The target was a DUF559 domain-containing protein from Caulobacteraceae, possibly a single domain of a longer chain. The site lay where its helices meet a loop, offering both hydrophobic side chains and exposed backbone, and the binder was a nanobody. All structures and binding effects described here were computed, not measured.

Target sequence: MENTSDTVRNRAKRLRRTMGLSERRLWRLLRANQLDGLHFRRQHPLGPFFLDFYCHAARLVVEVDGGAHSIPGRSEQDRKRDQWLDERGVSTLRLPDHLVENDINGALFEIRRAITTRLGTTEQP

Starting nanobody: QVQLVESGGGSAQPGGSLRLSCAVSGSSFDINSAGWFRQAPGKQRELVARIYALTGRINYADSVKGRFTISRDNGWNTVYLQSNSLKPEDSAVYYCNVKVWDYSLGEIADYWGQGTQVTVSS

Predicted starting complex, target first:
């Protein structure tokens, strides 16, 4: 039976091919508790949203943001989402797509800085 | 690209102490975590202690809690295991392990030392 499920599968396949590079690179770093033993969840549902990468221990969301500031309404949607999350104690780190693609070490630096802001530093003798 | 050199192993009496050191050298990396593992003859390698660089979290095996302390210098050039109140069952080859963020590869890499023998006499 040919039905709407075929269309959904094709879109998912296309999304994996088009959205994948930056998100895949980030996930390779965050998966399996690799970063400081912290557990990140991919596509975590919270309220009306799906969070790209969510660390519950830090109450931190890491989002990859493709150059969307020219799309009408996008900044306002992001602001409302971030505010909704903030009211629930969840901080959002939004990383530009090009940072992840072109400077993964810089992306990692920003993630680590956000984590230390939420959980504290490790300066030890 | 990362080299680990362990020292401080040797013989001890029950109730004694040893301080293991792991010198960490190389370039183009940041430490993600460092730890000590041990393996006695006929047994599987087990985690003894691990310290995480970003948050300072420390994990000890139950068998060493209160007796062993993992630490490091400020630059992560050396990782230590202060092993107090030693028991014969602590006898093993102790291995330093370091997980690093390797900037040249853009990934987390895992490095092991060659091991140092700790022997606690009965």
């Amino acid at each position: 039976m040919e039905n709407t499920s075929d269309t959904v599968r094709n879109r998912a396949k296309r999304l994996r091919r088009t959205m994948g590079l930056s998100e895949r690179r980030l996930w390779r770093l965050l998966r399996a508790n690799q970063l400081d033993g912290l557990h990140f969840r991919r596509q975590h549902p919270l309220g009306p949203f799906f969070l790209d990468f969510y660390c519950h221990a830090a109450r931190l969301v890491v989002e990859v943001d493709g150059g969307a500031h020219s799309i009408p309404g996008r900044s306002e949607q992001d602001r409302k989402r971030d505010q909704w999350l903030d009211e629930r104690g969840v901080s959002t780190l939004r990383l530009p797509d090009h940072l992840v693609e072109n400077d993964i070490n810089g992306a990692l630096f920003e993630i680590r800085r956000a984590i230390t802001t939420r959980l504290g530093t490790t300066e030890q003798p | 690209q990362v080299q680990l050199v362990e020292s401080g192993g040797g013989s001890a009496q029950p109730g004694g102490s040893l301080r293991l050191s792991c010198a960490v050298s190389g370039s183009s990396f940041d430490i993600n975590s460092a730890g000590w593992f041990r393996q006695a003859p006929g047994k599987q390698r087990e985690l003894v202690a691990r310290i995480y660089a970003l948050t300072g979290r420390i994990n000890y095996a139950d068998s060493v809690k209160g007796r062993f302390t993992i630490s490091r210098d400020n630059g992560w050039n050396t990782v230590y295991l202060q092993s107090n109140s030693l028991k014969p069952e602590d006898s093993a080859v102790y291995y330093c392990n370091v997980k690093v963020w390797d900037y040249s590869l853009g990934e987390i890499a895992d490095y092991w030392g060659q091991g140092t023998q700790v022997t606690v006499s009965s």

Residues are numbered sequentially along each chain, not by an antibody scheme. At the start, the binder's CDR1 paired Asp30 with target Arg112 in a salt bridge. In CDR2, Tyr52, Leu54, Thr55 and Arg57 gathered around target Asp36, with Leu54 and Thr55 also reaching the helix from Arg112 to Leu119. In CDR3, Trp101 rested against target Leu29 and Leu108. Each variant was compared with its parent, the best design up to that point.

## Variant 1: position 53

Mutating alanine 53 to proline in CDR2 raised predicted affinity sharply. The alanine's backbone had hydrogen-bonded to target Thr122, whereas proline held no lasting contact. Nearby, binder Leu54 and Thr55 gave up hydrogen bonds to target Asp36, while Asn32 gained one to its backbone and Arg57 reached the backbone of target Gly37. These exchanges do not obviously explain the gain, though proline may have stiffened the loop in a useful shape. This became the parent.

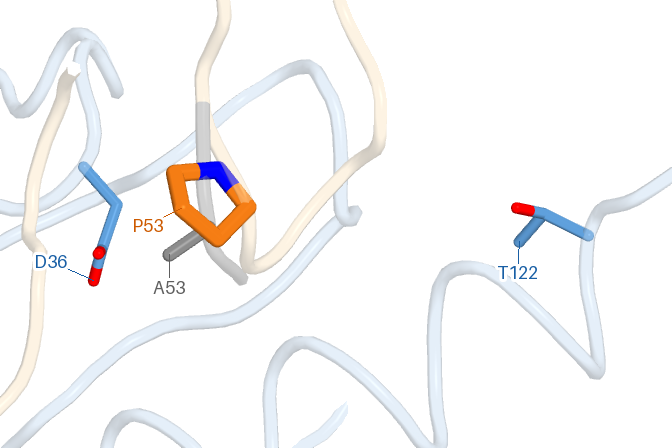
Alanine 53 to proline near target Asp36 and Thr122, with the old side chain gray, the new one orange and target residues blue. Throughout, dashed lines are the polar contacts of just the one model drawn; the text counts only contacts that most of the models share.

## Variant 2: position 103

Tyrosine 103 to proline, in CDR3, scored far below the parent. The tyrosine had lain against target Asn105 and hydrogen-bonded to it through its backbone. Proline lacks both the aromatic ring and a backbone NH, and the complex could no longer be modelled reliably.

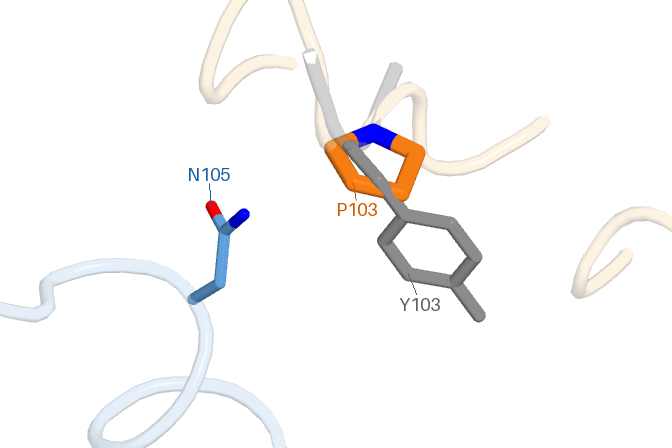
Tyrosine 103 to proline beside target Asn105.

## Variant 3: positions 53, 56 and 106

Together, proline 53 to lysine, glycine 56 to glutamine and glycine 106 to leucine came out behind in the prediction. The binder shifted, with Lys53 grazing target Asp36 and Gln56 meeting Thr122. Leu106 settled against target Arg25, Arg28 and Ile104, where glycine had offered little. Losing the proline may have outweighed these new contacts, but no mutation was isolated.

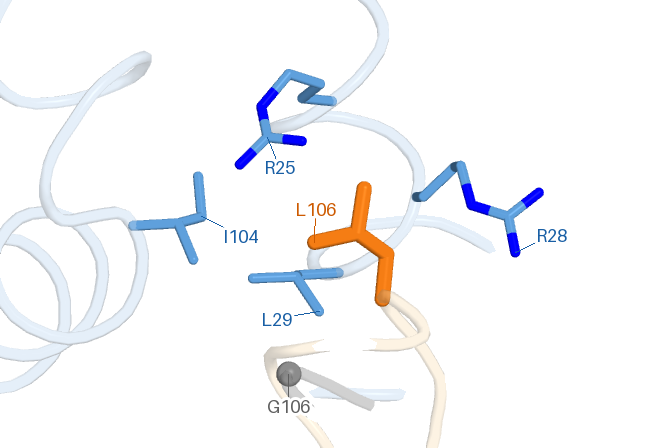
Glycine 106 to leucine near target Arg25, Arg28, Leu29 and Ile104, with the old binder laid onto the new pose.

## Variant 4: positions 30, 32 and 52

Predicted affinity fell steeply with aspartate 30 to glutamine, asparagine 32 to histidine and tyrosine 52 to leucine. No dependable pose emerged. The mutations removed the charge paired with target Arg112, the amide bonded to the Asp36 backbone and the ring covering Asp36 and Gly37. Any of these losses could have mattered.

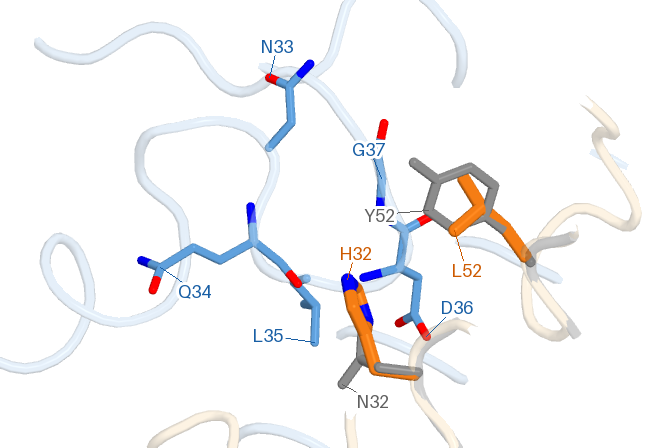
Asparagine 32 to histidine and tyrosine 52 to leucine along target Asn33 to Gly37, laid onto the parent's pose.

## Variant 5: position 103

Tyrosine 103 to alanine was predicted to diminish binding greatly. The nanobody's placement became uncertain even though alanine keeps the backbone NH. In this parent, the ring's contact with target Asn105 apparently helped hold CDR3 in place.

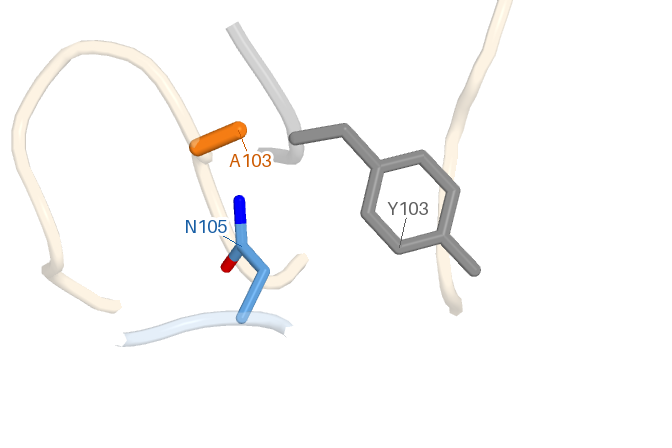
Tyrosine 103 to alanine beside target Asn105.

## Variant 6: position 104

With serine 104 to proline, the design scored far below its parent. The serine had no persistent contact to lose, yet the model found no convincing complex. Proline may have forced an unsuitable bend into CDR3.

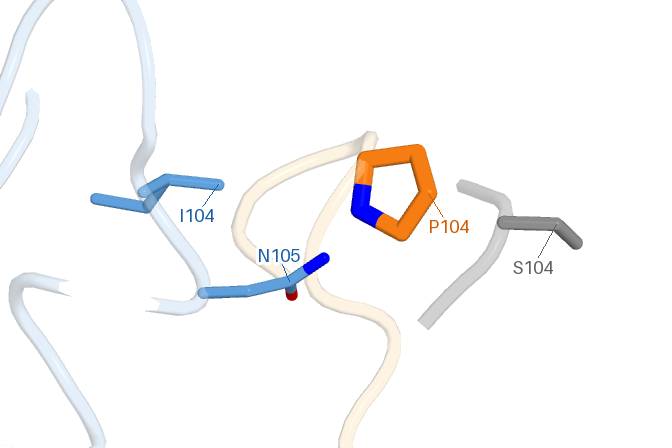
Serine 104 to proline near target Ile104 and Asn105, laid onto the parent's pose.

## Variant 7: position 103

Tyrosine 103 to glutamine came out far behind in the prediction. The pose was again unresolved, suggesting that a flexible amide could not replace a flat ring against target Asn105.

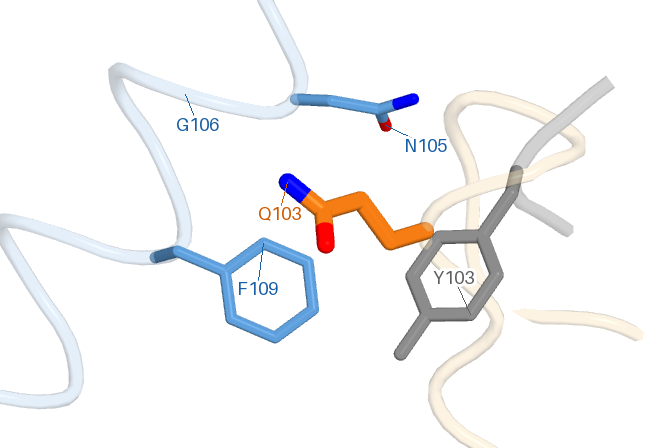
Tyrosine 103 to glutamine near target Asn105, Gly106 and Phe109.

## Variant 8: position 103

Changing tyrosine 103 to isoleucine also sent predicted affinity far down. With no trustworthy pose, branched hydrophobic bulk seemed no substitute for the tyrosine at target Asn105.

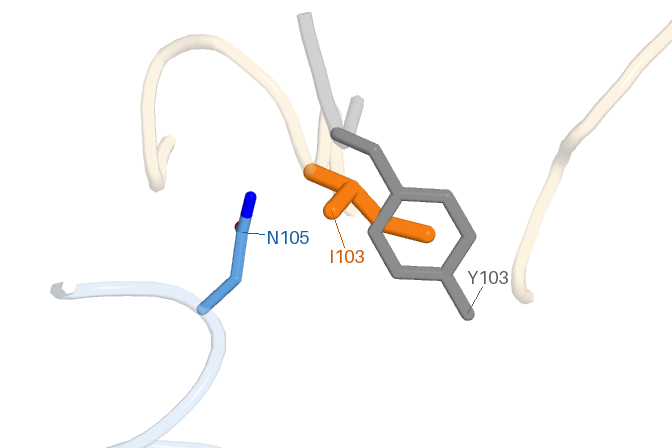
Tyrosine 103 to isoleucine beside target Asn105, laid onto the parent's pose.

## Variant 9: positions 31, 32 and 103

Isoleucine 31 to proline, asparagine 32 to serine and tyrosine 103 to proline were jointly predicted to diminish binding severely. Ile31 had only brushed target Asp36 and Arg112, while Asn32 had bonded to the Asp36 backbone. The binder could not be placed with confidence, but Pro103 had done that alone, so little could be learned about the CDR1 mutations.

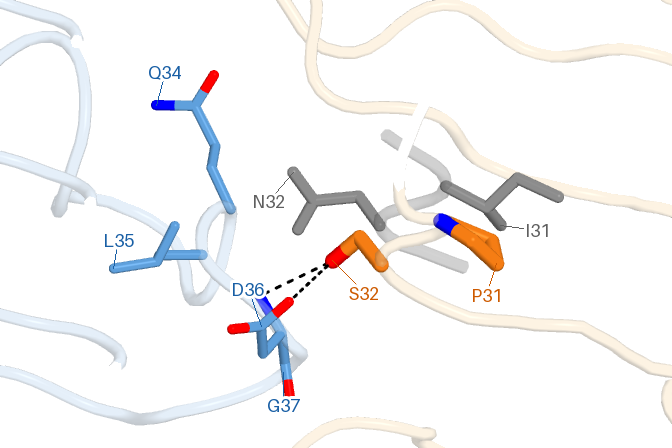
Isoleucine 31 to proline and asparagine 32 to serine near target Gln34 to Gly37.

## Variant 10: position 101

For tryptophan 101 to phenylalanine, predicted affinity fell a long way. The indole had nestled among target Leu29, Ile104, Asn105 and Leu108 and hydrogen-bonded to Asn105. Phenylalanine is smaller and has no side-chain donor, and either difference might explain why no reliable pose remained.

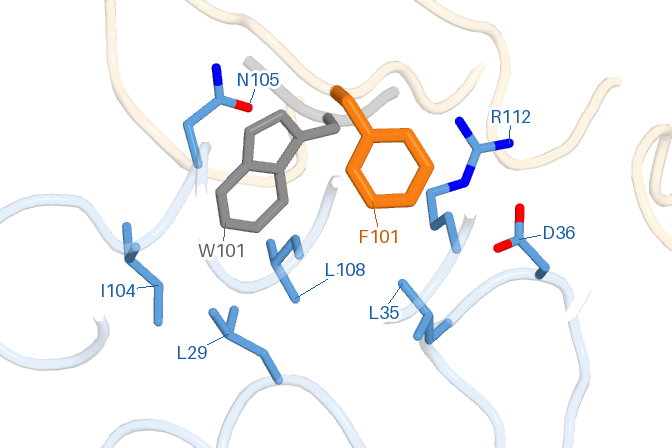
Tryptophan 101 to phenylalanine among target residues including Leu29, Ile104, Asn105 and Leu108.

## Variant 11: positions 103, 105 and 106

The combination of tyrosine 103 to alanine, leucine 105 to asparagine and glycine 106 to leucine scored above the parent. In a shifted pose, Ala103 sat against target Leu29 instead of Asn105. Leu106 lay across target Arg25, Arg28 and Leu29, with a backbone hydrogen bond to Arg28. The binder's position 105 had no stable contact before or after.

Ala103 had fared badly alone, so its partners evidently changed what that position needed. Leucine suits the long hydrocarbon stems of arginines and may have supplied another anchor, though it was never tested alone and had also appeared in variant 3. All three mutations were carried forward.

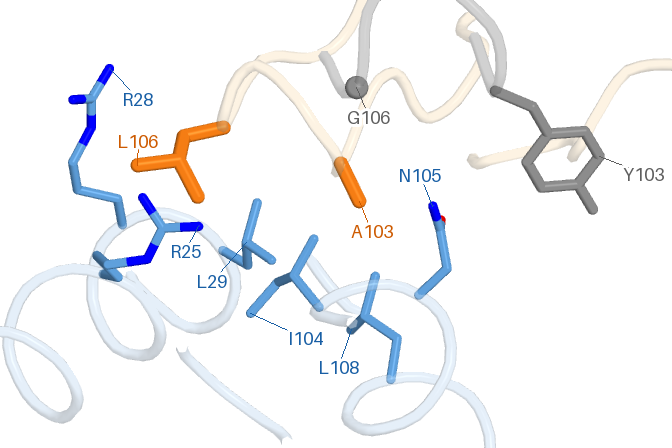
Tyrosine 103 to alanine and glycine 106 to leucine near target Arg25, Arg28, Leu29 and Asn105, with the old binder laid onto the new pose.

## Variant 12: position 107

Glutamate 107 to arginine, in CDR3, was predicted to boost binding. Both side chains merely skimmed target Leu29, although binder Arg57 regained a hydrogen bond to the Gly37 backbone that variant 11 had lost. The local contacts did not explain the benefit of reversing the charge. This became the new parent.

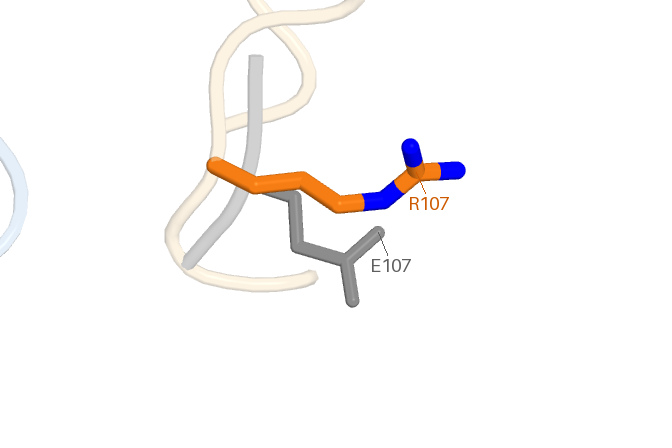
Glutamate 107 to arginine, with no target residue close enough to be drawn.

## Variant 13: position 101

In this parent, tryptophan 101 to phenylalanine came out far behind in the prediction, as it had before. Here the tryptophan had pressed against target Leu29, Leu35 and Leu108 without a hydrogen bond, yet replacing it still left the pose uncertain. That pointed to the indole's size and shape as the likely requirement.

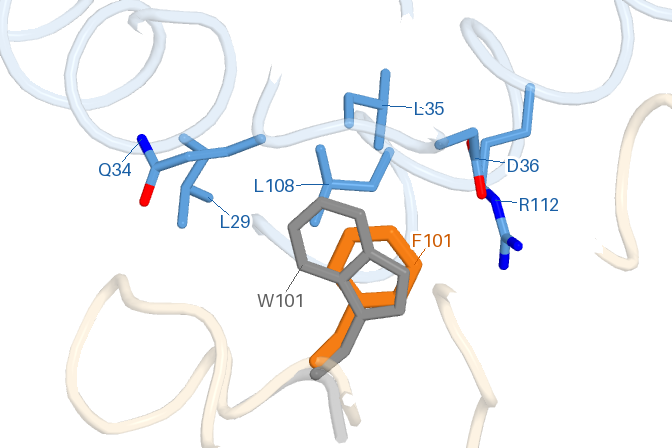
Tryptophan 101 to phenylalanine among target residues including Leu29, Leu35 and Leu108.

## Variant 14: positions 55, 56 and 104

Predicted affinity dropped heavily with threonine 55 to aspartate, glycine 56 to serine and serine 104 to valine. No credible complex was found. Thr55 had hydrogen-bonded to target Asp36, which an aspartate might repel, and Gly56 had lightly touched Asp36 and Thr122. Valine also removed the hydroxyl through which Ser104 now bonded to target Asn105. Their separate effects remained unknown.

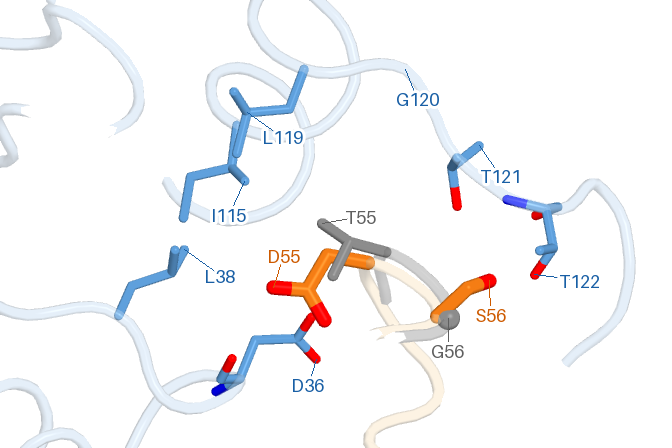
Threonine 55 to aspartate and glycine 56 to serine near target Asp36, Leu119 and Thr122, laid onto the parent's pose.

## Variant 15: position 55

Threonine 55 to serine left predicted affinity essentially unchanged. Serine kept the backbone and side-chain hydrogen bonds to target Asp36 but lost the close fit against Asp36 and Leu119, so threonine's methyl group appeared dispensable. The parent was retained.

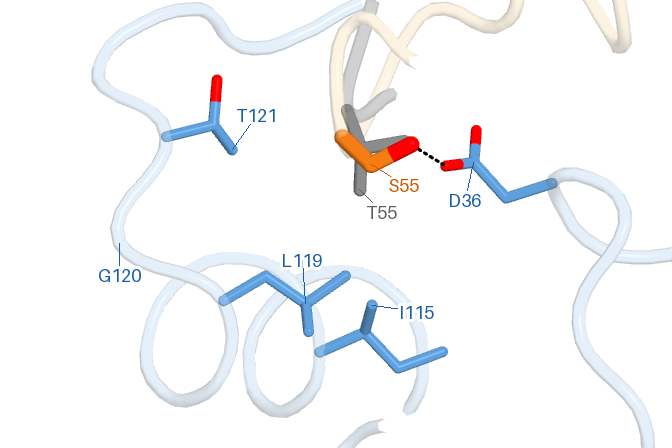
Threonine 55 to serine near target Asp36, Ile115 and Leu119.

## What the target wants

The best design was variant 12, carrying Pro53, Ala103, Asn105, Leu106 and Arg107. It scored far above the starting nanobody, with a confidently predicted interface.

Final nanobody: QVQLVESGGGSAQPGGSLRLSCAVSGSSFDINSAGWFRQAPGKQRELVARIYPLTGRINYADSVKGRFTISRDNGWNTVYLQSNSLKPEDSAVYYCNVKVWDASNLRIADYWGQGTQVTVSS

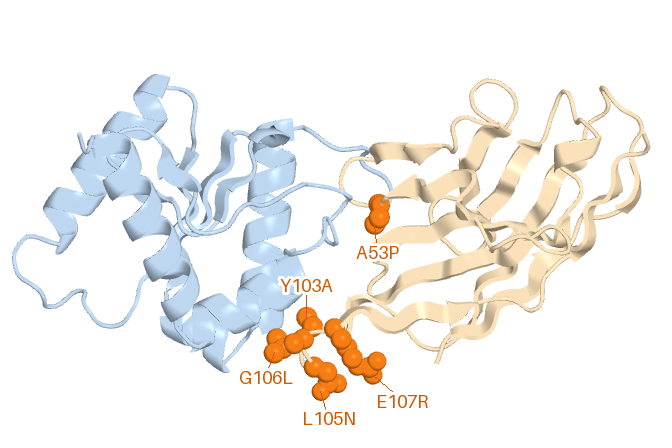
The final complex, with the target pale blue, the binder pale orange and side chains that differ from the start as orange spheres.

The predictions favored a large aromatic, tryptophan at binder position 101, against target Leu29, Leu35 and Leu108. Around target Asp36, they favored proline at 53 and accepted either threonine or serine at 55. Asp30, Asn32, Tyr52, Leu54 and Arg57 also carried the modelled interface, supplying a charge for target Arg112, hydrogen bonds to the loop backbone and cover for the loop and helix, though none was tested alone.

In CDR3, the predictions favored arginine over glutamate at 107 and either of two arrangements: Tyr103 against target Asn105 or, better, Ala103 with Asn105 and Leu106 on the binder, the leucine reaching target Arg25 and Arg28. They disfavored shrinking Trp101, replacing Tyr103 on its own, putting proline at 103 or 104 and, less certainly, placing a negative charge beside target Asp36.